A nanobody against ribosomal protein L7Ae/L30e/S12e/Gadd45

The target was a Thermohalobacteraceae protein of the ribosomal L7Ae/L30e/S12e/Gadd45 family, or possibly one domain of it.

Target sequence: MKRIYSMLGLGRKAGFIETGGTACELSIKKKKCNLLIIAINASQNTKDKFMSLCKRYKIKYILFGDKELLGKSTGKESISIIAITDKQFTESLIKKLST

Starting nanobody (VHH): EVQLQASGGGLVQAGGSLRLSCAASGRTSSNNENAWFRQAPGKEREFVTAIIHKDGTTSYTDSVKGRFTISRDNAKNTVYLEMNSLKPEDTAVYYCATGVVINGRISTSESDYNYWGQGTQVTVSS

Computed backbone of the complex, before any changes:
């Protein structure tokens, strides 16, 4: 858990992350998103919207984390949605999530 | 960092039963799925069954439905495969594996599993 939040912080600083509904939606539609992270406690409306977008555009998603912790790790108060836009960073993150 | 140890294989007569165990050491996550794959002599490794840690959702390949049951003991961090009504075609090395759940669904592709046990031999004689 803590390892993943630390990695997300590094990813933000490296420019590998988009946050916010509009930016993430555009990233999915333009197929620049390699992995979408949806907070476990995101609203059902947010989950429904982004799960549907990911299915339509064939983007992988995971349910992970808490809005507050995701926000803190990326320099914000609260974030429901994170798009990872770097392929190698995505592979590293998935590998760590598998443990 | 996760280490998986598969055990419980052996020689059994057709129609018999075996229980395989896959014990995990190290940290594990509720976002994981645990799977059994098998590889018969001269064949590619194939998906048998998997279970999602978080909600217990399972999936089985058609040839084992109704005969095999996957389960998980969270306290022991161990996944089990109960194999009943065994047939000679079930003869294989059985591998357990773990990966992260993507798209809320079980993956049947071995490339989606990042950590693997060494395997345990199951031999079913006629």
């Amino acid at each position: 858990m803590k390892r993943i939040y630390s990695m997300l912080g590094l990813g933000r600083k490296a420019g590998f992350i988009e946050t916010g509904g509009t930016a993430c939606e555009l990233s999915i539609k333009k197929k620049k998103c390699n992995l979408l992270i949806i907070a476990i406690n995101a609203s059902q409306n947010t989950k429904d919207k982004f799960m549907s977008l990911c299915k339509r555009y064939k983007i992988k998603y995971i349910l992970f984390g808490d809005k507050e912790l995701l926000g803190k790790s990326t320099g914000k108060e609260s974030i429901s949605i994170i798009a990872i836009t770097d392929k190698q960073f995505t592979e590293s993150l998935i590998k760590k999530l598998s443990t | 960092e996760v280490q998986l140890q598969a055990s419980g294989g052996g020689l059994v007569q057709a129609g018999g039963s075996l229980r395989l165990s896959c014990a995990a050491s190290g940290r594990t996550s509720s976002n994981n799925e645990n799977a059994w794959f098998r590889q018969a002599p001269g064949k590619e490794r194939e998906f048998v069954t998997a279970i999602i840690h978080k909600d217990g959702t399972t999936s089985y390949t058609d040839s084992v439905k109704g005969r095999f049951t996957i389960s998980r003991d969270n306290a022991k961090n161990t996944v089990y495969l109960e194999m009943n009504s065994l047939k000679p075609e079930d003869t294989a090395v059985y591998y357990c594996a773990t990966g992260v759940v993507i798209n809320g669904r079980i993956s049947t592709s071995e490339s989606d599993y990042n950590y693997w046990g060494q395997g345990t031999q199951v031999t079913v004689s006629s």

The site on the target combined strand residues Leu35 and Tyr61 to Phe64, helix residues Ile94, Lys95, Leu97 and Ser98, and loop residues Ile59, Lys60 and Thr99. Numbering runs sequentially along each chain, without an antibody scheme. All structures and binding effects here were model predictions, and experiments might show something different.

Each variant was made by mutating the incumbent, the best binder so far, which at first was the starting nanobody.

1. Asn32Asp changed a CDR1 residue that rested against target Ser98 and hydrogen-bonded to its backbone. Predicted affinity was lower, and the mutation was dropped. The variant could not be placed reliably on the target. Aspartate has nearly the shape of asparagine but cannot donate a side-chain hydrogen bond, so the lost donor or the added charge may have been responsible.

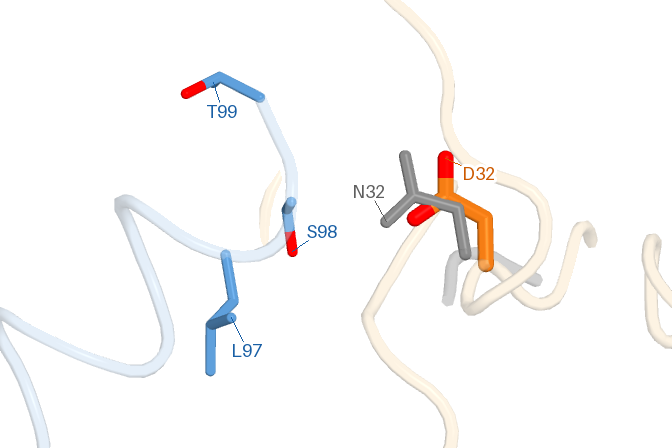
Asn32Asp near target Leu97, Ser98 and Thr99, with the old side chain gray, the new one orange and target residues blue. These views use one predicted model apiece and draw its polar contacts as dashes; only those that persist from model to model count as bonds in the text.

2. Asn31Tyr replaced the neighboring CDR1 asparagine, which hydrogen-bonded to the backbone of target Leu63. The incumbent stayed, as the variant had lower predicted affinity. Its binding geometry was uncertain, but a long aromatic side chain probably could not reproduce the short amide's approach to the strand.

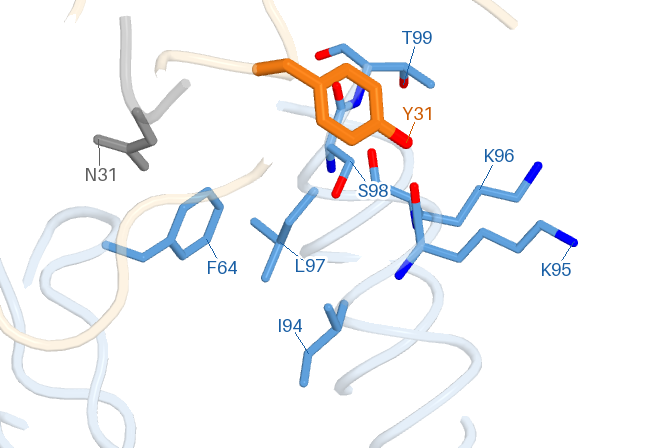
Asn31Tyr overlaid on the incumbent's pose, near target Phe64 and Ile94 to Thr99.

3. Val100Asn altered a CDR3 residue that lay against target Leu97 and hydrogen-bonded through its own backbone to target Ser98. Predicted affinity was far lower, so valine remained. No dependable complex emerged. A polar amide is costly to remove from water, and a leucine side chain offers no hydrogen bond in return, which may explain the loss.

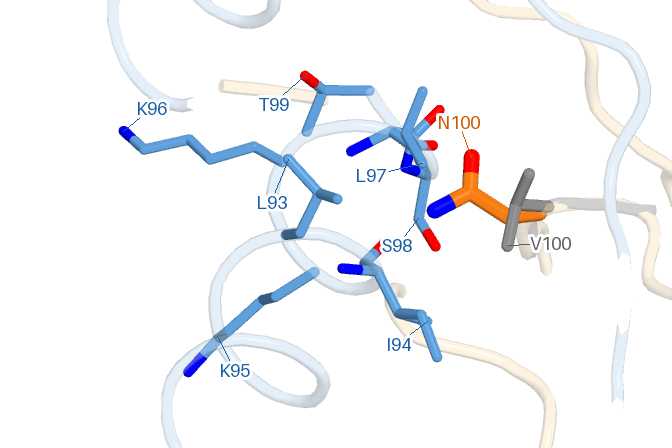
Val100Asn overlaid on the incumbent's pose, beside target Leu93 to Thr99.

4. Ser29Ala removed the hydroxyl from a CDR1 residue that only grazed target Thr99. Predicted affinity was essentially unchanged, and serine was retained. Alanine brushed target Leu97 and Thr99, suggesting that the hydroxyl had contributed little at this edge of the interface.

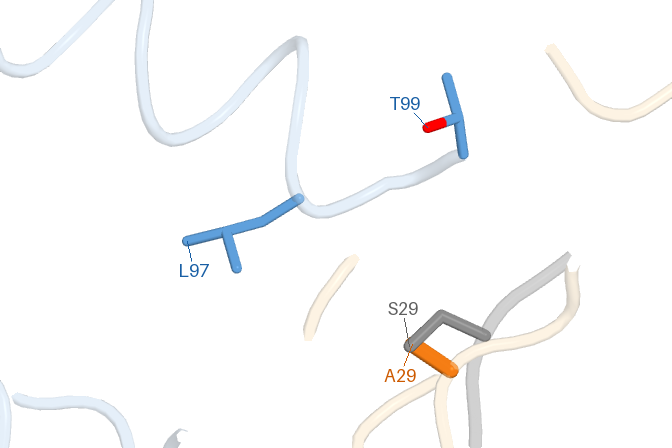
Ser29Ala with target Leu97 and Thr99.

5. Gly99Leu + Ile102Leu changed CDR3 at a glycine in faint contact with target Ser98 and an isoleucine leaning on target Lys60. The pair gave far lower predicted affinity and was discarded. The new contacts could not be established. Leucine might have crowded the space around the former glycine, though this variant alone could not assign the loss to either mutation.

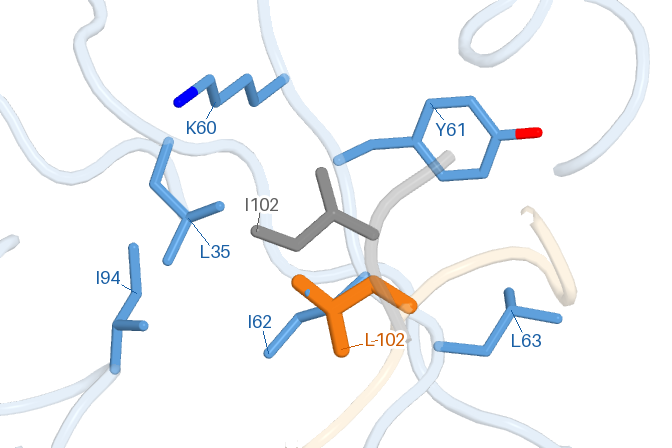
Ile102Leu overlaid on the incumbent's pose, near target Leu35, Lys60 to Leu63 and Ile94.

6. Gly99Val changed only that glycine, at the fringe of target Ser98. Again predicted affinity was far lower, and the incumbent stood. No reliable arrangement was found. Glycine fits tight spaces and permits unusual backbone angles, so CDR3 may have needed it for shape despite its slight contact with the target.

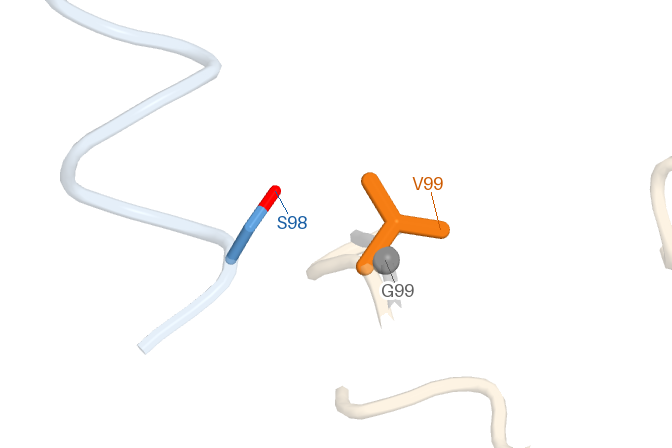
Gly99Val overlaid on the incumbent's pose, with target Ser98.

7. Asn103Ile replaced a CDR3 residue closely engaged with target Tyr61: the residues packed together, their backbones hydrogen-bonded, and each side chain bonded to the other's backbone. The variant was rejected with far lower predicted affinity. Its placement was unresolved. Isoleucine lacks the amide, and its branching next to the backbone may also have disturbed the close pairing.

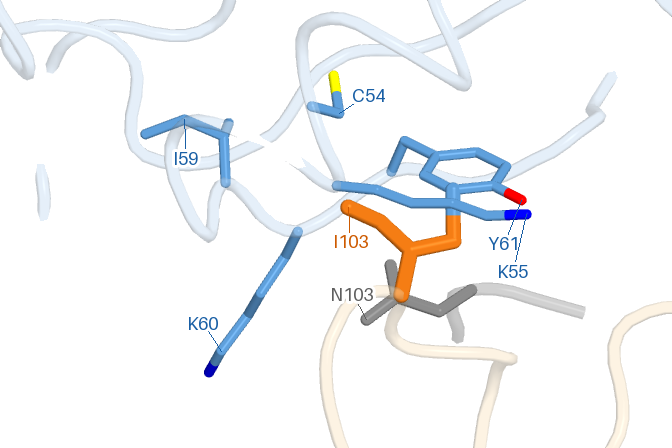
Asn103Ile with target Cys54, Lys55 and Ile59 to Tyr61.

8. Asn31Tyr + Asn103Tyr put aromatic rings in place of the asparagines that bonded to target Leu63 and Tyr61, respectively. Predicted affinity came out far lower, and neither mutation was kept. There was no trustworthy structure to inspect. Asn31Tyr had been unfavorable alone and plausibly contributed here.

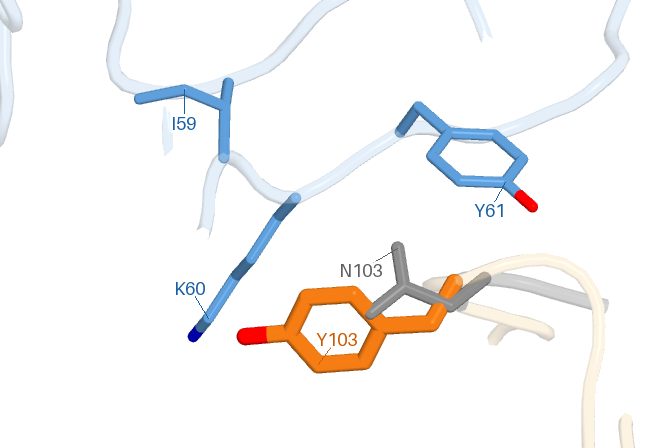
Asn103Tyr from the paired variant, with target Ile59, Lys60 and Tyr61.

9. Asn103Glu placed a longer, negatively charged side chain where asparagine had paired with target Tyr61. Far lower predicted affinity left the incumbent in place. The binding mode was unclear. Glutamate cannot donate a side-chain hydrogen bond, and any attraction to nearby target Lys60 apparently did not offset the cost of bringing a charge against the strand.

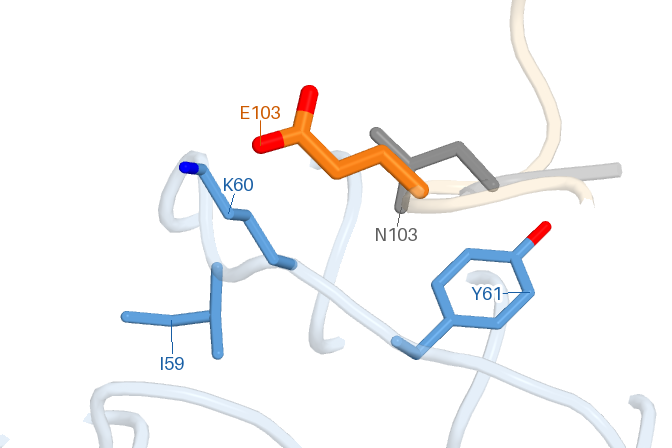
Asn103Glu beside target Ile59, Lys60 and Tyr61.

10. Asn103Tyr, now alone, replaced the same partner of target Tyr61. Predicted affinity was about the same, so the incumbent kept its asparagine. In a shifted pose, tyrosine preserved the bond between backbones and lay against target Tyr61 and Leu63. Binder Ile102, Arg105 and Ile106 gained packing with target Ile94, Lys60 and Lys58, respectively, while binder Val2 left target Thr99 and binder Asn114 lost its hydrogen bond to target Ser98. The gains probably balanced the losses.

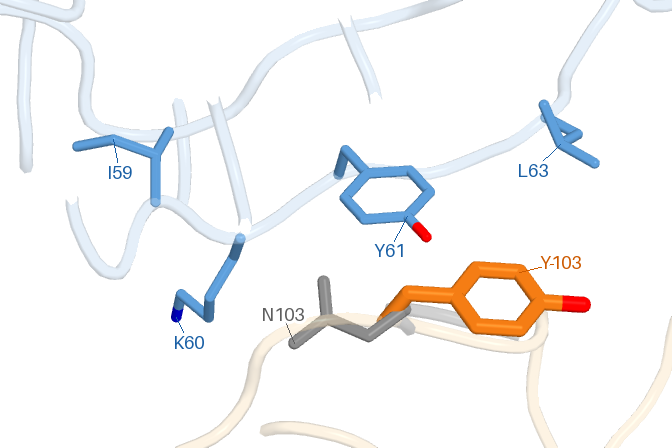
Asn103Tyr with target Ile59, Lys60, Tyr61 and Leu63.

11. Val100Trp + Ile102Arg enlarged the CDR3 residues that touched target Leu97 and Lys60. Together they made predicted affinity far lower, and both were dropped. The complex could not be modelled with confidence. Tryptophan may have been too bulky, or arginine may have been repelled by target Lys60, but the effects were not separated.

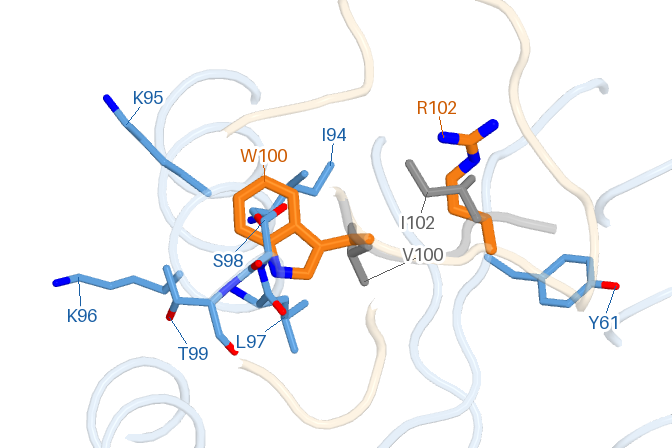
Val100Trp + Ile102Arg overlaid on the incumbent's pose, near target Tyr61 and Ile94 to Thr99.

12. Asn103Arg brought a long, positively charged side chain to the position bonded to target Tyr61. Asparagine stayed, since predicted affinity was far lower. No new contacts could be trusted. With both charges and isoleucine disfavored but tyrosine tolerated, this position seemed to suit an uncharged, flat group able to sit against the target's ring while the backbones paired.

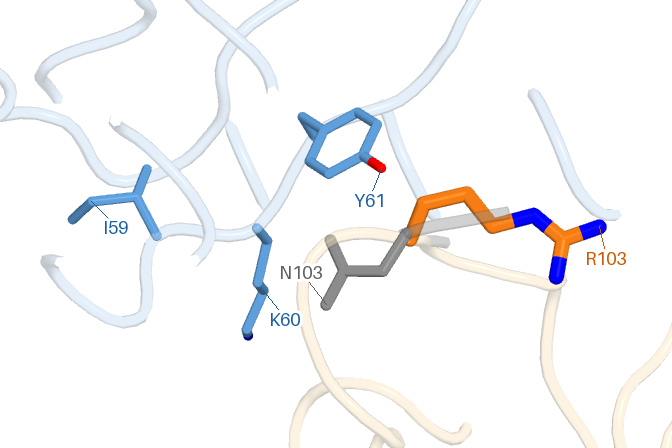
Asn103Arg near target Ile59, Lys60 and Tyr61.

13. Val100Tyr + Ile102Leu exchanged the valine on target Leu97 for an aromatic residue, and the isoleucine on target Lys60 for its isomer. Predicted affinity was far higher, and this variant became the incumbent. Binder Tyr100 kept the contact with target Leu97 and its backbone bond to target Ser98, and also reached target Ile62. Binder Leu102 still rested on target Lys60. Elsewhere, binder Val2 and Asn114 lost packing with target Thr99 and Ser98, respectively, and binder Asn31 lost its bond to target Leu63. The ring's bridging of hydrophobic residues on helix and strand was a plausible source of the gain, although neither mutation was tested alone. Leucine's acceptance here also pointed to Gly99Leu as the likelier problem in variant 5.

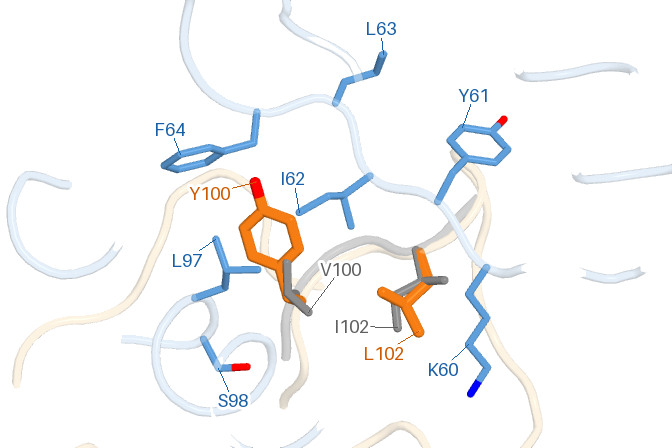
Val100Tyr + Ile102Leu with target Lys60 to Phe64, Leu97 and Ser98.

14. Tyr100Ser removed the ring spanning target Ile62 and Leu97 while retaining a hydroxyl. The result was far lower predicted affinity, so tyrosine was kept. The variant had no convincing pose. Like asparagine earlier, serine was probably too small and polar to cover this hydrophobic patch.

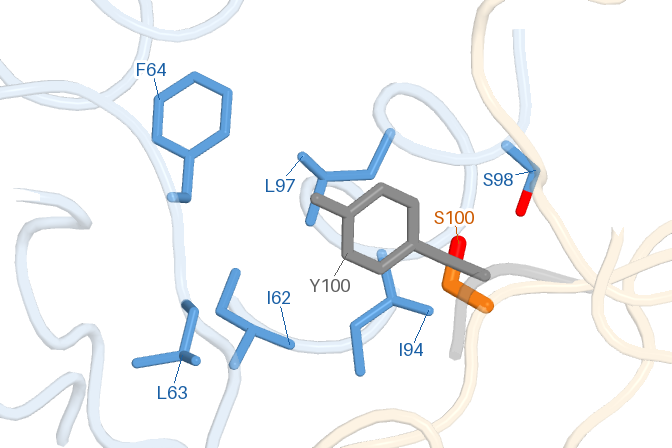
Tyr100Ser overlaid on the incumbent's pose, near target Ile62 to Phe64, Ile94, Leu97 and Ser98.

15. Asn114Val replaced a CDR3 amide that hydrogen-bonded to target Ser98. Predicted affinity was higher, and the mutation joined the incumbent. Valine settled against target Lys95, whose backbone gained a hydrogen bond from binder Tyr115. Binder Ser29 now packed against target Ser98, with a hydrogen bond between their backbones. Lysine has a long hydrocarbon stem that can support nonpolar packing, and trading a polar contact for this one may have seated both loops better on the helix.

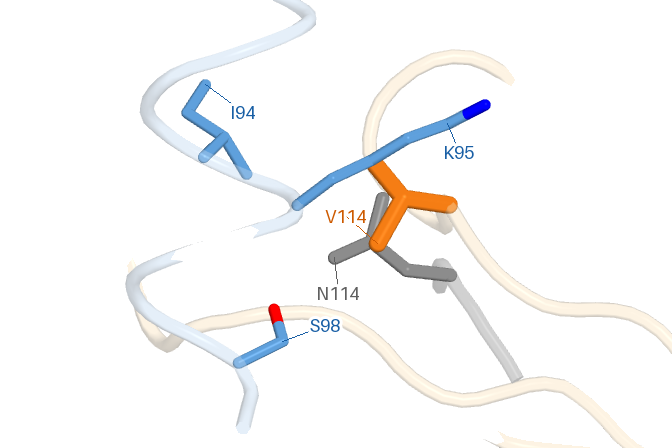
Asn114Val with target Ile94, Lys95 and Ser98.

16. Leu102Ala shortened the CDR3 side chain lying along target Lys60. With predicted affinity far lower, leucine stayed. The variant's position on the target was uncertain. Alanine's methyl group probably could not cover the surface that leucine or isoleucine had occupied.

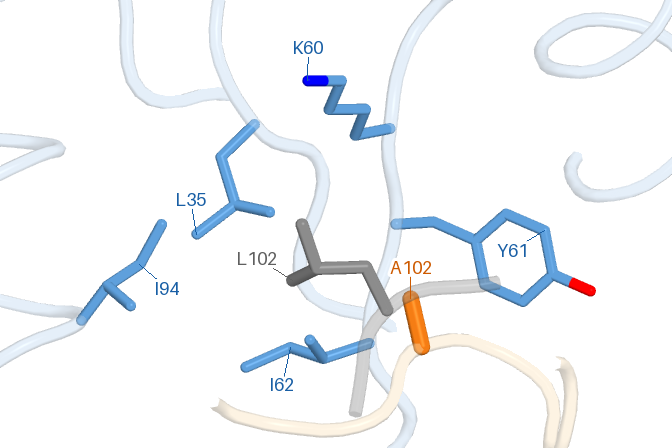
Leu102Ala overlaid on the incumbent's pose, near target Leu35, Lys60 to Ile62 and Ile94.

17. Glu33Ala removed a negative charge from a CDR1 position with no persistent target contact. The variant showed higher predicted affinity and became the incumbent. Alanine made no lasting contact either, but binder Tyr100 gained packing against target Ser98, and binder Arg27 no longer sat close to the like charge of target Arg3. Direct contacts did not explain the gain, which may have come from a change in how the loops sat.

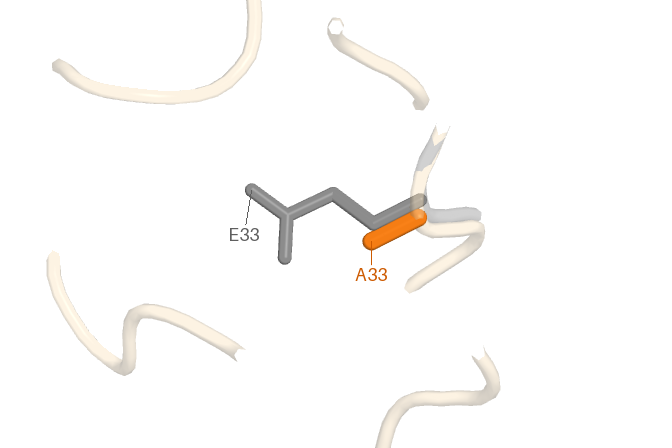
Glu33Ala, with no target residue close enough to be drawn.

The best design overall carried Glu33Ala + Val100Tyr + Ile102Leu + Asn114Val. Its predicted affinity was far higher than the starting nanobody's, and its interface was modelled with confidence.

Final sequence: EVQLQASGGGLVQAGGSLRLSCAASGRTSSNNANAWFRQAPGKEREFVTAIIHKDGTTSYTDSVKGRFTISRDNAKNTVYLEMNSLKPEDTAVYYCATGYVLNGRISTSESDYVYWGQGTQVTVSS

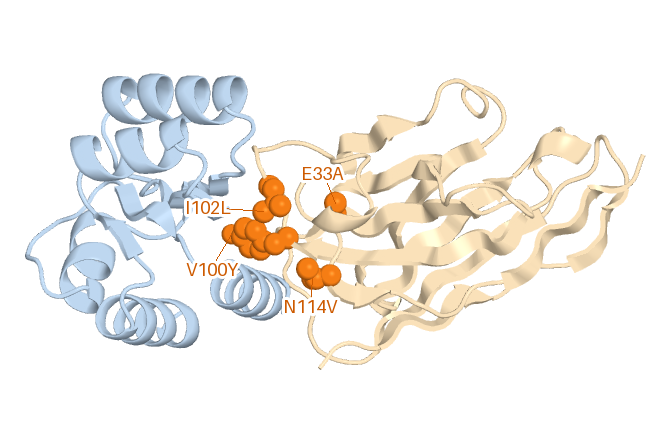
The final complex, with the target pale blue, the binder pale orange and side chains that differ from the start as orange spheres.

The predictions favored a binder whose CDR3 spanned the target's strand and helix. At its center, Tyr100 covered target Ile62, Leu97 and Ser98. Aliphatic side chains, Leu102 and Val114, lay against target Lys60 and Lys95, while binder Asp112 formed a salt bridge with target Lys60. Binder Tyr115 covered target Lys95, Ser98 and Thr99. Hydrogen bonds to the target's backbone completed the interface, from binder Asn103 to Tyr61, from binder Ser29 and Asn32 to Ser98, and from binder Tyr115 to Lys95. Behind these contacts, the binder fared best with glycine at 99 and alanine at 33.

The predictions argued against small polar residues at binder position 100, alanine at 102, added bulk at 99, aspartate at 32 and tyrosine at 31. Tryptophan at 100 and arginine at 102 were disfavored as a pair. At 103, they favored asparagine or tyrosine over isoleucine or a charged side chain.